# Tuning an antibody Fv against a phosphoribosylformylglycinamidine synthase domain

The target is a therian phosphoribosylformylglycinamidine synthase N-terminal domain-containing protein.

Target sequence: MSPVLHFYVCPSGHEGAASGHTLRKLQGKLPELQGVETELCYNVNWTAEALPSAEETKKLMWLFACPLLLDDVARESWLLPGSHDLLLEVGPRLNFSTPTSTNIVSVCHAAGLGSVDRVETTRRYRLSVWL

Starting Fv, numbered sequentially along each chain: VH: DVQLQESGPSLVKPSQTLSLTCSVTGDSVSRRAWSWIRKFPGNRLEYMGYVNIRGKAHYNPSLKSRISITRDTSKNQYYLDLNSVTTEDTATYYCANVLLSYWGQGTLVTVSA VL: DIVLTQSPATLSVTPGNSVSLSCRASQSINGFLHWYQQKSHESPRLLIKYSYRRASGIPSRFRGRGRGTRFRLSINSVETEDFGMYFCQQDYDDLITFGGGTKLEIK

In silico complex, binder last:
């Protein structure tokens, strides 16, 4: 069974808190909400039976960290929950291919990462509630 | 945008109750959880407790028998009551939101005979 | 209680030099470590949330790192306005606790 690989992007060059209007929308469903932290996740369908080599992993991390910003990429989520938190993950429907996914896959293949079949992004939220 | 201001007496006698008010502007007191923190002489900070959006308070176990945190949504204020004070309760008291991103300016309370 | 131990207690530096401040937790707090600056006669000011994320308006010379039990705050090219007290704080478990502070003073 070919794995789905997860690469978590810490937006060190961006504000990590969700926008003010996003916070207000979520507060409509969860009034206890005190704050929201967010991260991106690149979810990679990898077709080879073997996991990516160290070199292949380095290429993926470089590709996902690249635009210009000092973003760090990790294989573990930056948003592990504490005792006052909940996690939420949001992404596109699985039956749609996005133009962003198609472009990323093309770049991966050009970089010699032929085992990349699909790349989807999800946005993950850590919701601080303090009940 | 959110602003906090502590008010109350600057001098309290031993065995009395220390009572402070935090006035909140720029947001409703009912929409956030709110905290009290104190800083002792010598720069030691102690988290005292918070009151949640539903009015339920949570306290530092070291203070639980003496502390009460309450709020009044109609006045947009929340309160600290600390019973049976001693000179060891002399500190600067701060109000803050529970995430500790908005702080009042602090008020020094001295406990002295 | 989760104990946060800050070191050194005092750090003397000439403006323009860089420094690094340490905070060690008595148990893992994942990334739930936050940094505050407090100057004389002021309230604490949030610098860094969740080990790495600069609060709004904080200059890029402030950088945080660490996860688990060991955390650092770096200040590149210290400016005269940076002198004061620095505290770490955790909110991983039910009880919020603070470190004992590091005083950053002019050499």
């Amino acid at each position: 069974m070919s794995p789905v690989l997860h690469f978590y992007v810490c937006p060190s060059g961006h504000e990590g808190a969700a926008s003010g209007h996003t916070l207000r929308k979520l507060q409509g469903k969860l009034p206890e909400l005190q704050g929201v932290e967010t991260e991106l996740c690149y979810n990679v369908n990898w077709t080879a039976e073997a996991l990516p080599s160290a070199e292949e992993t380095k290429k993926l991390m470089w590709l996902f960290a690249c635009p210009l910003l000092l973003d760090d990429v990790a294989r573990e989520s930056w948003l592990l929950p504490g005792s006052h938190d909940l996690l939420l993950e949001v992404g596109p429907r699985l039956n749609f291919s996005t133009p962003t996914s198609t472009n990323i896959v093309s770049v991966c293949h050009a970089a010699g990462l032929g085992s990349v079949d699909r790349v989807e992004t999800t946005r993950r939220y850590r919701l601080s509630v303090w009940l | 945008d959110v602003q906090l201001q502590e008010s109350g007496p600057s001098l309290v006698k031993p065995s009395q109750t220390l009572s402070l008010t935090c006035s909140v502007t720029g947001d409703s007191v009912s929409r956030r959880a709110w905290s009290w923190i104190r800083k002792f002489p010598g720069n030691r900070l102690e988290y005292m407790g918070y009151v949640n959006i539903r009015g339920k308070a949570h306290y530092n176990p070291s203070l639980k028998s003496r502390i009460s945190i309450t709020r009044d949504t109609s006045k947009n204020q929340y309160y600290l009551d600390l019973n049976s004070v001693t000179t060891e309760d002399t500190a600067t008291y701060y109000c803050a939101n529970v995430l500790l991103s908005y702080w009042g300016q602090g008020t020094l309370v001295t406990v002295s005979a | 209680d989760i104990v946060l131990t800050q070191s050194p207690a005092t750090l003397s530096v000439t403006p323009g030099n860089s420094v690094s401040l340490s905070c060690r937790a008595s148990q893992s707090i994942n990334g739930f470590l936050h940094w505050y600056q407090q100057k004389s006669h002021e309230s604490p000011r949030l610098l860094i949330k969740y080990s790495y994320r600069r609060a709004s308006g904080i200059p890029s010379r402030f950088r945080g790192r660490g996860r688990g039990t060991r955390f650092r705050l770096s200040i590149n090219s210290v400016e005269t306005e940076d002198f004061g007290m620095y505290f770490c704080q955790q909110d991983y478990d039910d009880l919020i606790t603070f470190g004992g502070g590091t005083k950053l003073e002019i050499k």

All structures and binding effects here are computed, and none has been tested experimentally.

## Step 1

What is the verdict on heavy R32S/V98G?

Result: Highly detrimental, by prediction. Heavy Val98 in CDR-H3 originally packs against target Gln34 and Trp130, while heavy Arg32 only grazes Gln34. The variant has no reliable pose. Losing valine's nonpolar bulk is a plausible cause, and the starting design stays.

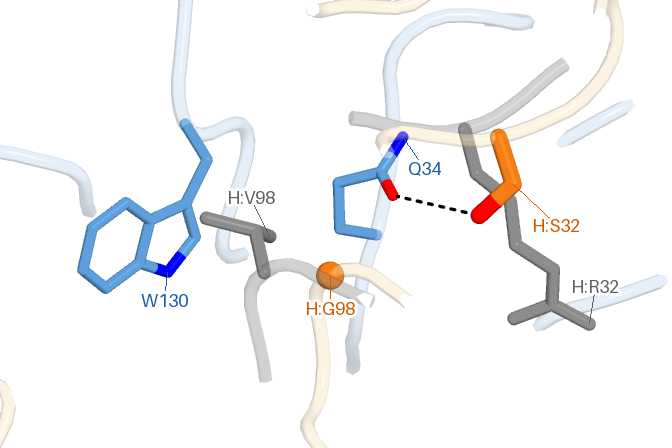
Heavy V98G/R32S near target Gln34 and Trp130, with old side chains gray, new ones orange and target residues blue. Here and below, any dashes link polar atoms that lie close in one sampled model; the text follows the consensus of the predictions, so the two can differ.

## Step 2

Is heavy A33G/V98A good or bad for binding?

Result: Very bad, in the model. The starting design hydrogen-bonds to target Gln34 through heavy Ala33's backbone, but this variant cannot be placed with confidence. Shrinking heavy Val98 is again a suspect, though glycine could also loosen CDR-H1.

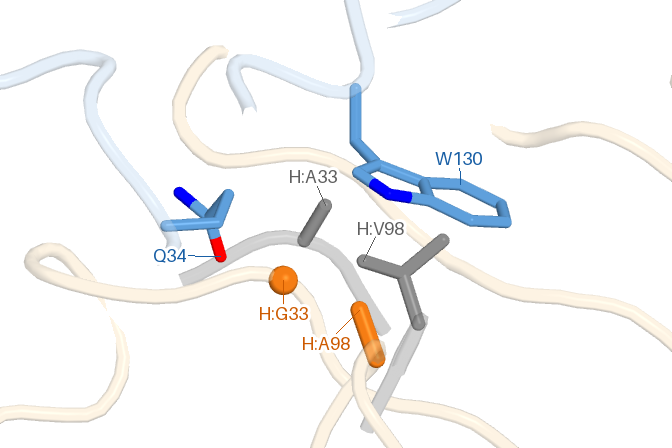
Heavy V98A/A33G beside target Gln34 and Trp130.

## Step 3

Claim: heavy Y50R with light N30D binds better than the running best. Agree or disagree?

Result: Disagree; predicted binding is about equal. Heavy Arg50 still lies against target Trp130 but lacks tyrosine's hydrogen bond to the Leu131 backbone. Light Asp30 sits closer to target Leu80, perhaps compensating. Neither mutation is kept.

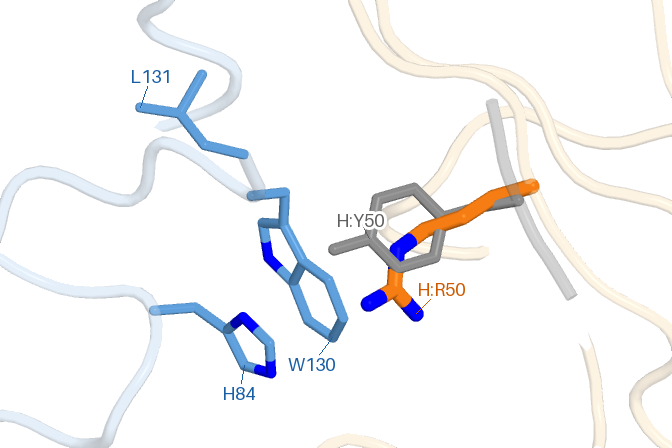
Heavy Y50R with target His84, Trp130 and Leu131.

## Step 4

After light D94E/I96L, does the Fv bind more or less avidly?

Result: Apparently neither; modelled binding looks unchanged. In CDR-L3, light Glu94 adds a backbone hydrogen bond to target Ser83, and light Leu96 covers Trp130 as isoleucine does. Both swaps conserve the chemistry, and neither is kept.

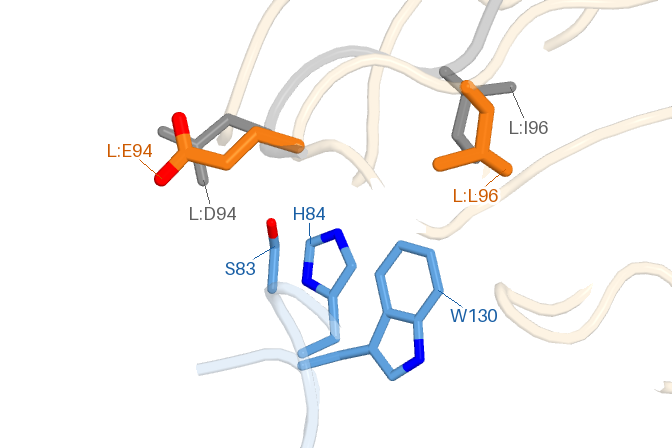
Light D94E/I96L with target Ser83, His84 and Trp130.

## Step 5

What is the verdict on light Y50Q/S56P?

Result: Neutral, by prediction. Light Gln50 retains tyrosine's packing on target Arg126 but not on Glu37, and light Pro56 gives up a marginal touch on target Glu15. Those contacts seem dispensable here, and the starting design remains.

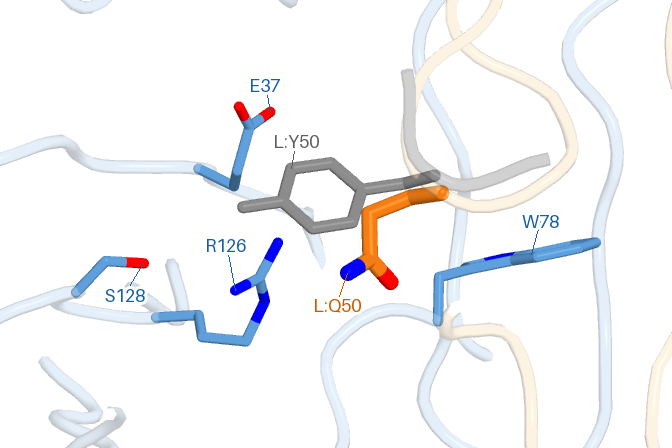
Light Y50Q among target Glu37, Trp78, Arg126 and Ser128.

## Step 6

Is heavy R32L with light D93G good or bad for binding?

Result: Good, in the model. Light Gly93 makes a backbone hydrogen bond to target His84, which aspartate only brushes; glycine's flexibility may allow it. Heavy Leu32 remains peripheral, while heavy Asp27 gains a salt bridge to target Arg24. Either mutation could be responsible, and both enter the running best.

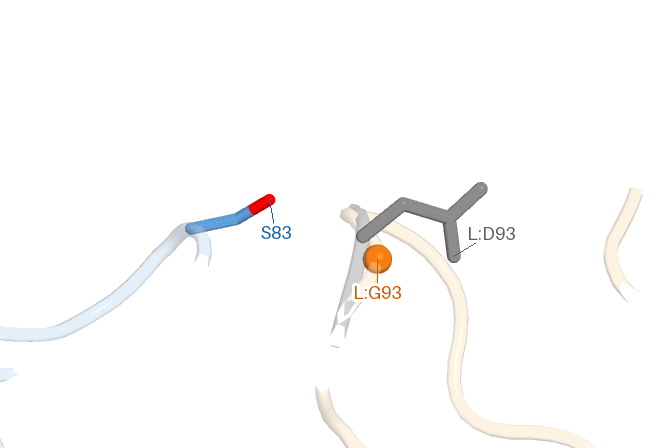
Light D93G beside target Ser83.

## Step 7

Claim: heavy L99W with light N30Y binds better than the running best. Agree or disagree?

Result: Disagree; it is predicted to bind far worse. Heavy Leu99 rests on target Gln34 and Trp130, whereas tryptophan leaves Trp130 and spreads across Gln34, Gly35, Glu37 and Ser128. Light Tyr30 keeps asparagine's contact with target Leu80, but light Gly93 loses its bond to His84. The rigid rings may disturb the fit, and both are dropped.

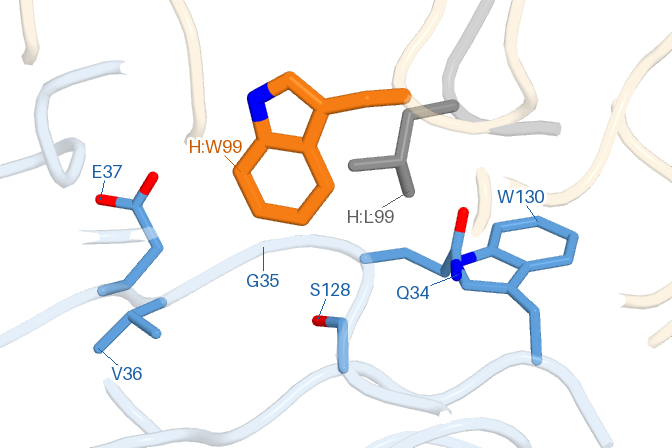
Heavy L99W with target Gln34, Gly35, Glu37, Ser128 and Trp130.

## Step 8

After light F32G/D94I, does the Fv bind more or less avidly?

Result: More avidly, the prediction suggests. Light Ile94 packs on target Ser83 and adds a backbone hydrogen bond there, keeping the one to His84. Light Lys49 gains a salt bridge to target Glu37.

Surprisingly, light Gly32 surrenders all of phenylalanine's packing on target Leu80, Pro81, Gly82, Asp85 and Arg126. Removing the ring may let the light chain settle differently, though the contacts cannot separate the two mutations. Both carry forward.

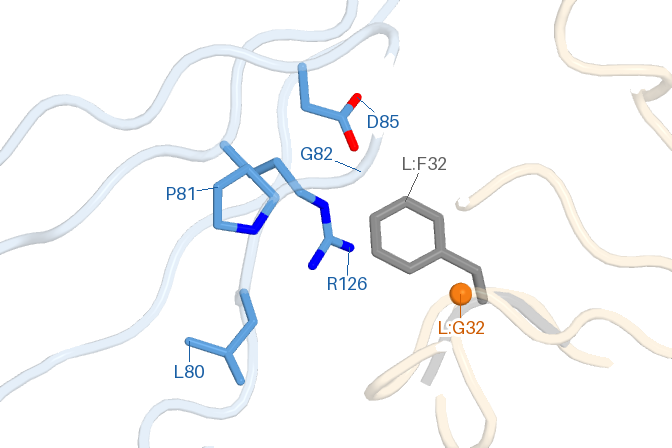
Light F32G facing target Leu80, Pro81, Gly82, Asp85 and Arg126.

## Step 9

What is the verdict on heavy A33Q with light Y50K/R53Y?

Result: Detrimental, by prediction. Heavy Gln33 reaches target Trp130, and light Tyr53 packs broadly around Cys10 and Trp78, but arginine's salt bridge to target Glu37 disappears. Light Lys50 pairs with target Asp85, yet loses tyrosine's hydrogen bond to Ser128 and sits near positive Arg126. Poorer charge matching may outweigh the added packing, and the running best stands.

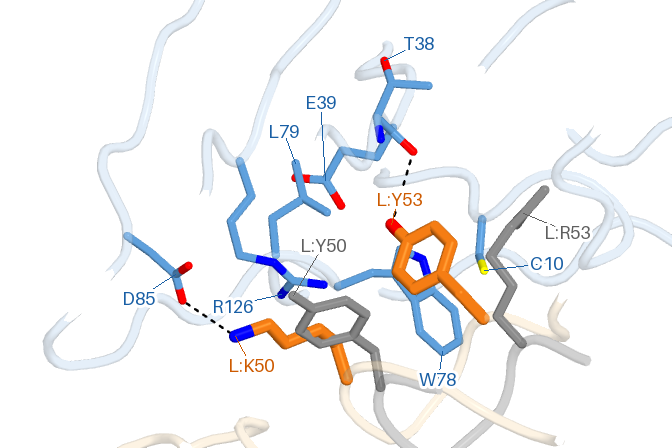
Light R53Y/Y50K with target Cys10, Thr38, Trp78, Asp85 and Arg126.

## Step 10

Is heavy L99R with light Y52F good or bad for binding?

Result: Neither, in the model. Heavy Arg99 keeps leucine's contact with target Gln34, extends to Gly35 and Ser128, and forms a salt bridge with Glu37. Light Phe52 packs on target Cys10 and Trp78 as tyrosine does. The contacts do not explain the lack of gain, and neither mutation is adopted.

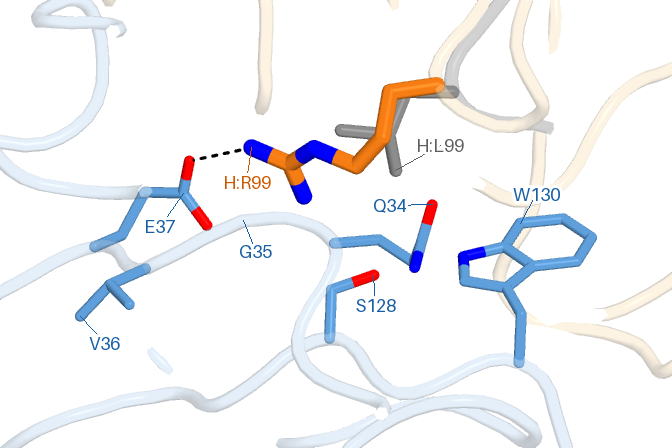
Heavy L99R with target Gln34, Gly35, Glu37 and Ser128.

## Step 11

Claim: heavy I53L/L99D binds better than the running best. Agree or disagree?

Result: Disagree; predicted binding is worse. Heavy Leu53 preserves the packing on target Pro31 and Glu32, but heavy Asp99 hardly reaches Gln34, and light Lys49 loses its salt bridge to Glu37. A short, negative side chain probably suits this acidic neighborhood poorly. The pair is discarded.

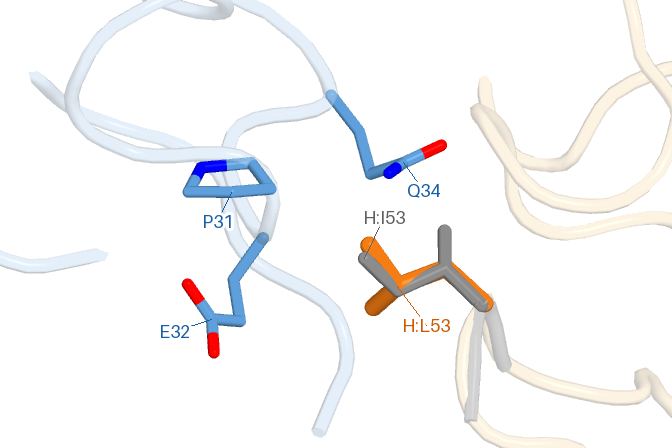
Heavy I53L beside target Pro31, Glu32 and Gln34.

## Step 12

After light N30G/G31D/D91N, does the Fv bind more or less avidly?

Result: More avidly, the model indicates. Where glycine has no stable contact, light Asp31 forms a salt bridge with target Arg126, packs on Leu80 and hydrogen-bonds to its backbone. Light Gly30 withdraws from Leu80, and light Asn91 stays against target Trp130. Asp31 looks like the main contributor, though it is not tested alone. All three join the running best.

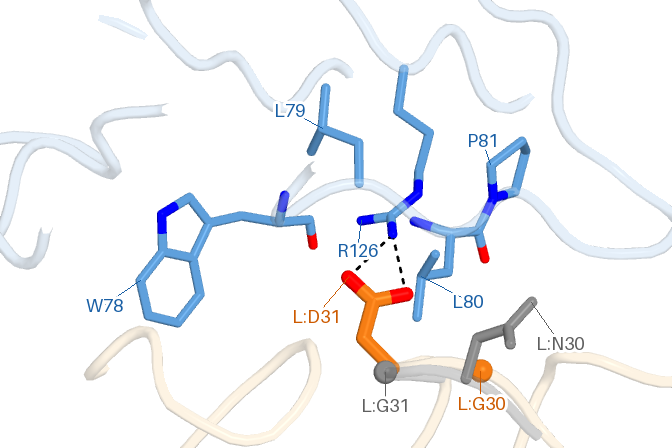
Light G31D/N30G with target Trp78, Leu80, Pro81 and Arg126.

## Step 13

What is the verdict on heavy R54G with light D31E?

Result: Detrimental, by prediction. Heavy Gly54 forfeits the salt bridge to target Glu32. Light Glu31 keeps its charge but lies against target Trp78, abandoning Arg126 and Leu80, which suggests that length matters here. Either loss could explain the decline, and the running best holds.

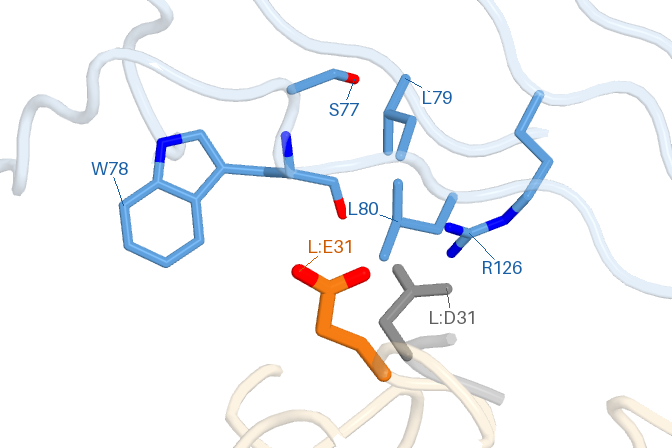
Light D31E among target Trp78, Leu80 and Arg126.

## Step 14

Is heavy Y50M/L99W good or bad for binding?

Result: Very bad, in the model. The running best has heavy Tyr50 on target Trp130 and Leu131, and heavy Leu99 on Gln34; the variant yields no trustworthy pose and is dropped. Heavy Trp99 also features in step 7. Since arginine is tolerated there, rigid bulk is a likelier problem than length.

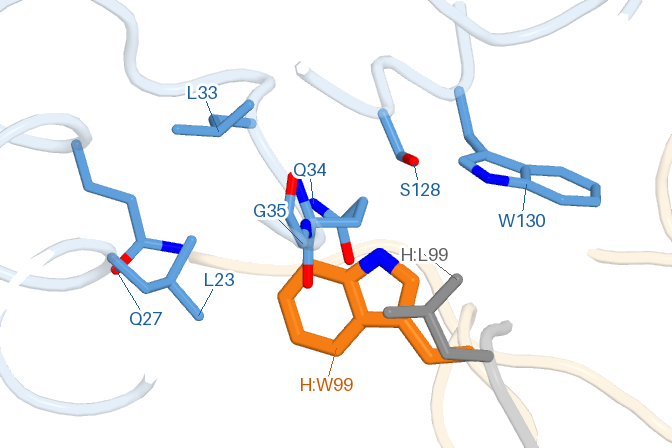
Heavy L99W, laid onto the earlier design's pose, near target Gln34, Gly35, Ser128 and Trp130.

## Step 15

Claim: light G30N/I96V binds better than the running best. Agree or disagree?

Result: Disagree; it is expected to bind worse. Light Asn30 regains packing on target Leu80 and the smaller light Val96 still meets Trp130, while light Tyr92 loses Pro81. These modest shifts leave the cause unclear. Neither mutation is kept.

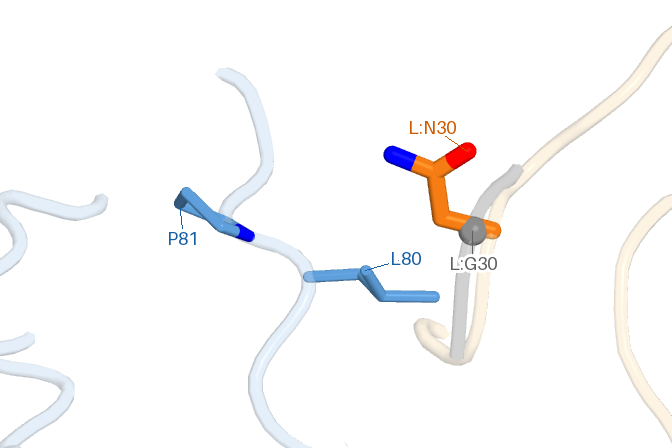
Light G30N beside target Leu80 and Pro81.

## Step 16

After heavy V98L with light K49N, does the Fv bind more or less avidly?

Result: Less avidly, the prediction suggests. Heavy Leu98 holds target Trp130 but loses Gln34. Light Asn49, in the framework, lacks lysine's salt bridge to target Glu37, and light Arg53 loses its bridge there too. Both sites probably suffer, and the running best stays.

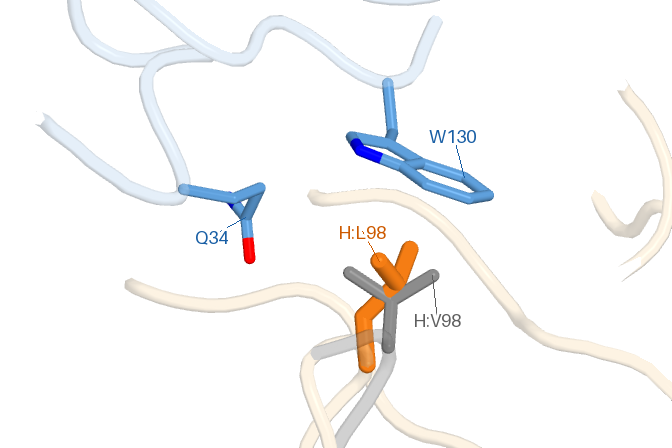
Heavy V98L with target Gln34 and Trp130.

## Step 17

What is the verdict on heavy Y50K/I53K with light I94V?

Result: Highly detrimental, by prediction. The pose shifts, and neither lysine keeps a stable contact, so the packing on target Trp130, Pro31 and Glu32 from these positions vanishes. Light Val94 touches target Ser83 but lacks the backbone bond to His84. Lysine may be a poor substitute for this nonpolar packing in CDR-H2, and the variant is dropped.

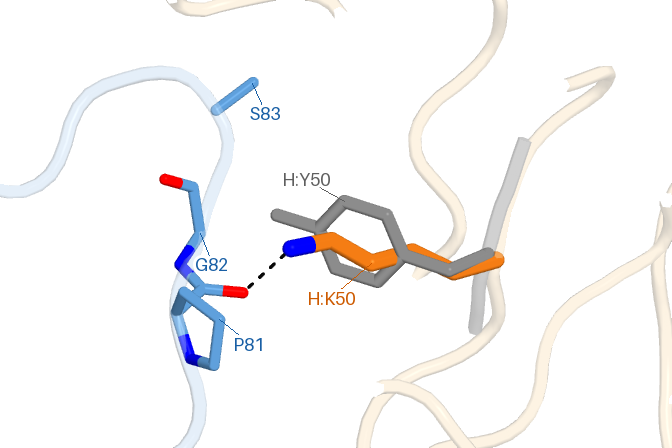
Heavy Y50K near target Pro81, Gly82 and Ser83, with the old binder laid onto the new pose.

## What the target wants

The overall best comes from step 12 and carries heavy R32L with light N30G/G31D/F32G/D91N/D93G/D94I. It is predicted to bind far better than the start, with moderate confidence in the modelled interface.

Final sequence: VH: DVQLQESGPSLVKPSQTLSLTCSVTGDSVSRLAWSWIRKFPGNRLEYMGYVNIRGKAHYNPSLKSRISITRDTSKNQYYLDLNSVTTEDTATYYCANVLLSYWGQGTLVTVSA VL: DIVLTQSPATLSVTPGNSVSLSCRASQSIGDGLHWYQQKSHESPRLLIKYSYRRASGIPSRFRGRGRGTRFRLSINSVETEDFGMYFCQQNYGILITFGGGTKLEIK

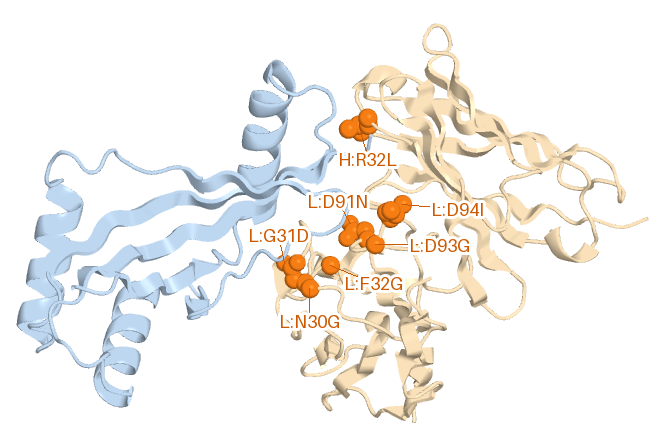
The final complex, with the target pale blue, the binder pale orange and side chains that differ from the start as orange spheres.

The predictions favor a snug, largely nonpolar cover for target Gln34 and Trp130, supplied by heavy Tyr50, Val98 and Leu99 and light Ile96. Heavy Ile53 adds aliphatic packing on target Pro31 and Glu32.

Around that core, they favor matched charges: light Lys49 and Arg53 for target Glu37, heavy Arg54 for target Glu32, and a short aspartate at light 31 for target Arg126. Target Ser83 and His84 are held by backbone hydrogen bonds from light Tyr92, Gly93 and Ile94, and glycine is accommodated at light 30 and 32.

Because the mutations come in groups, the warnings are inferences. The predictions argue against shrinking heavy Val98, placing tryptophan or aspartate at heavy 99, putting lysines at heavy 50 and 53 together, and trading away the charge pairs, even for broader packing.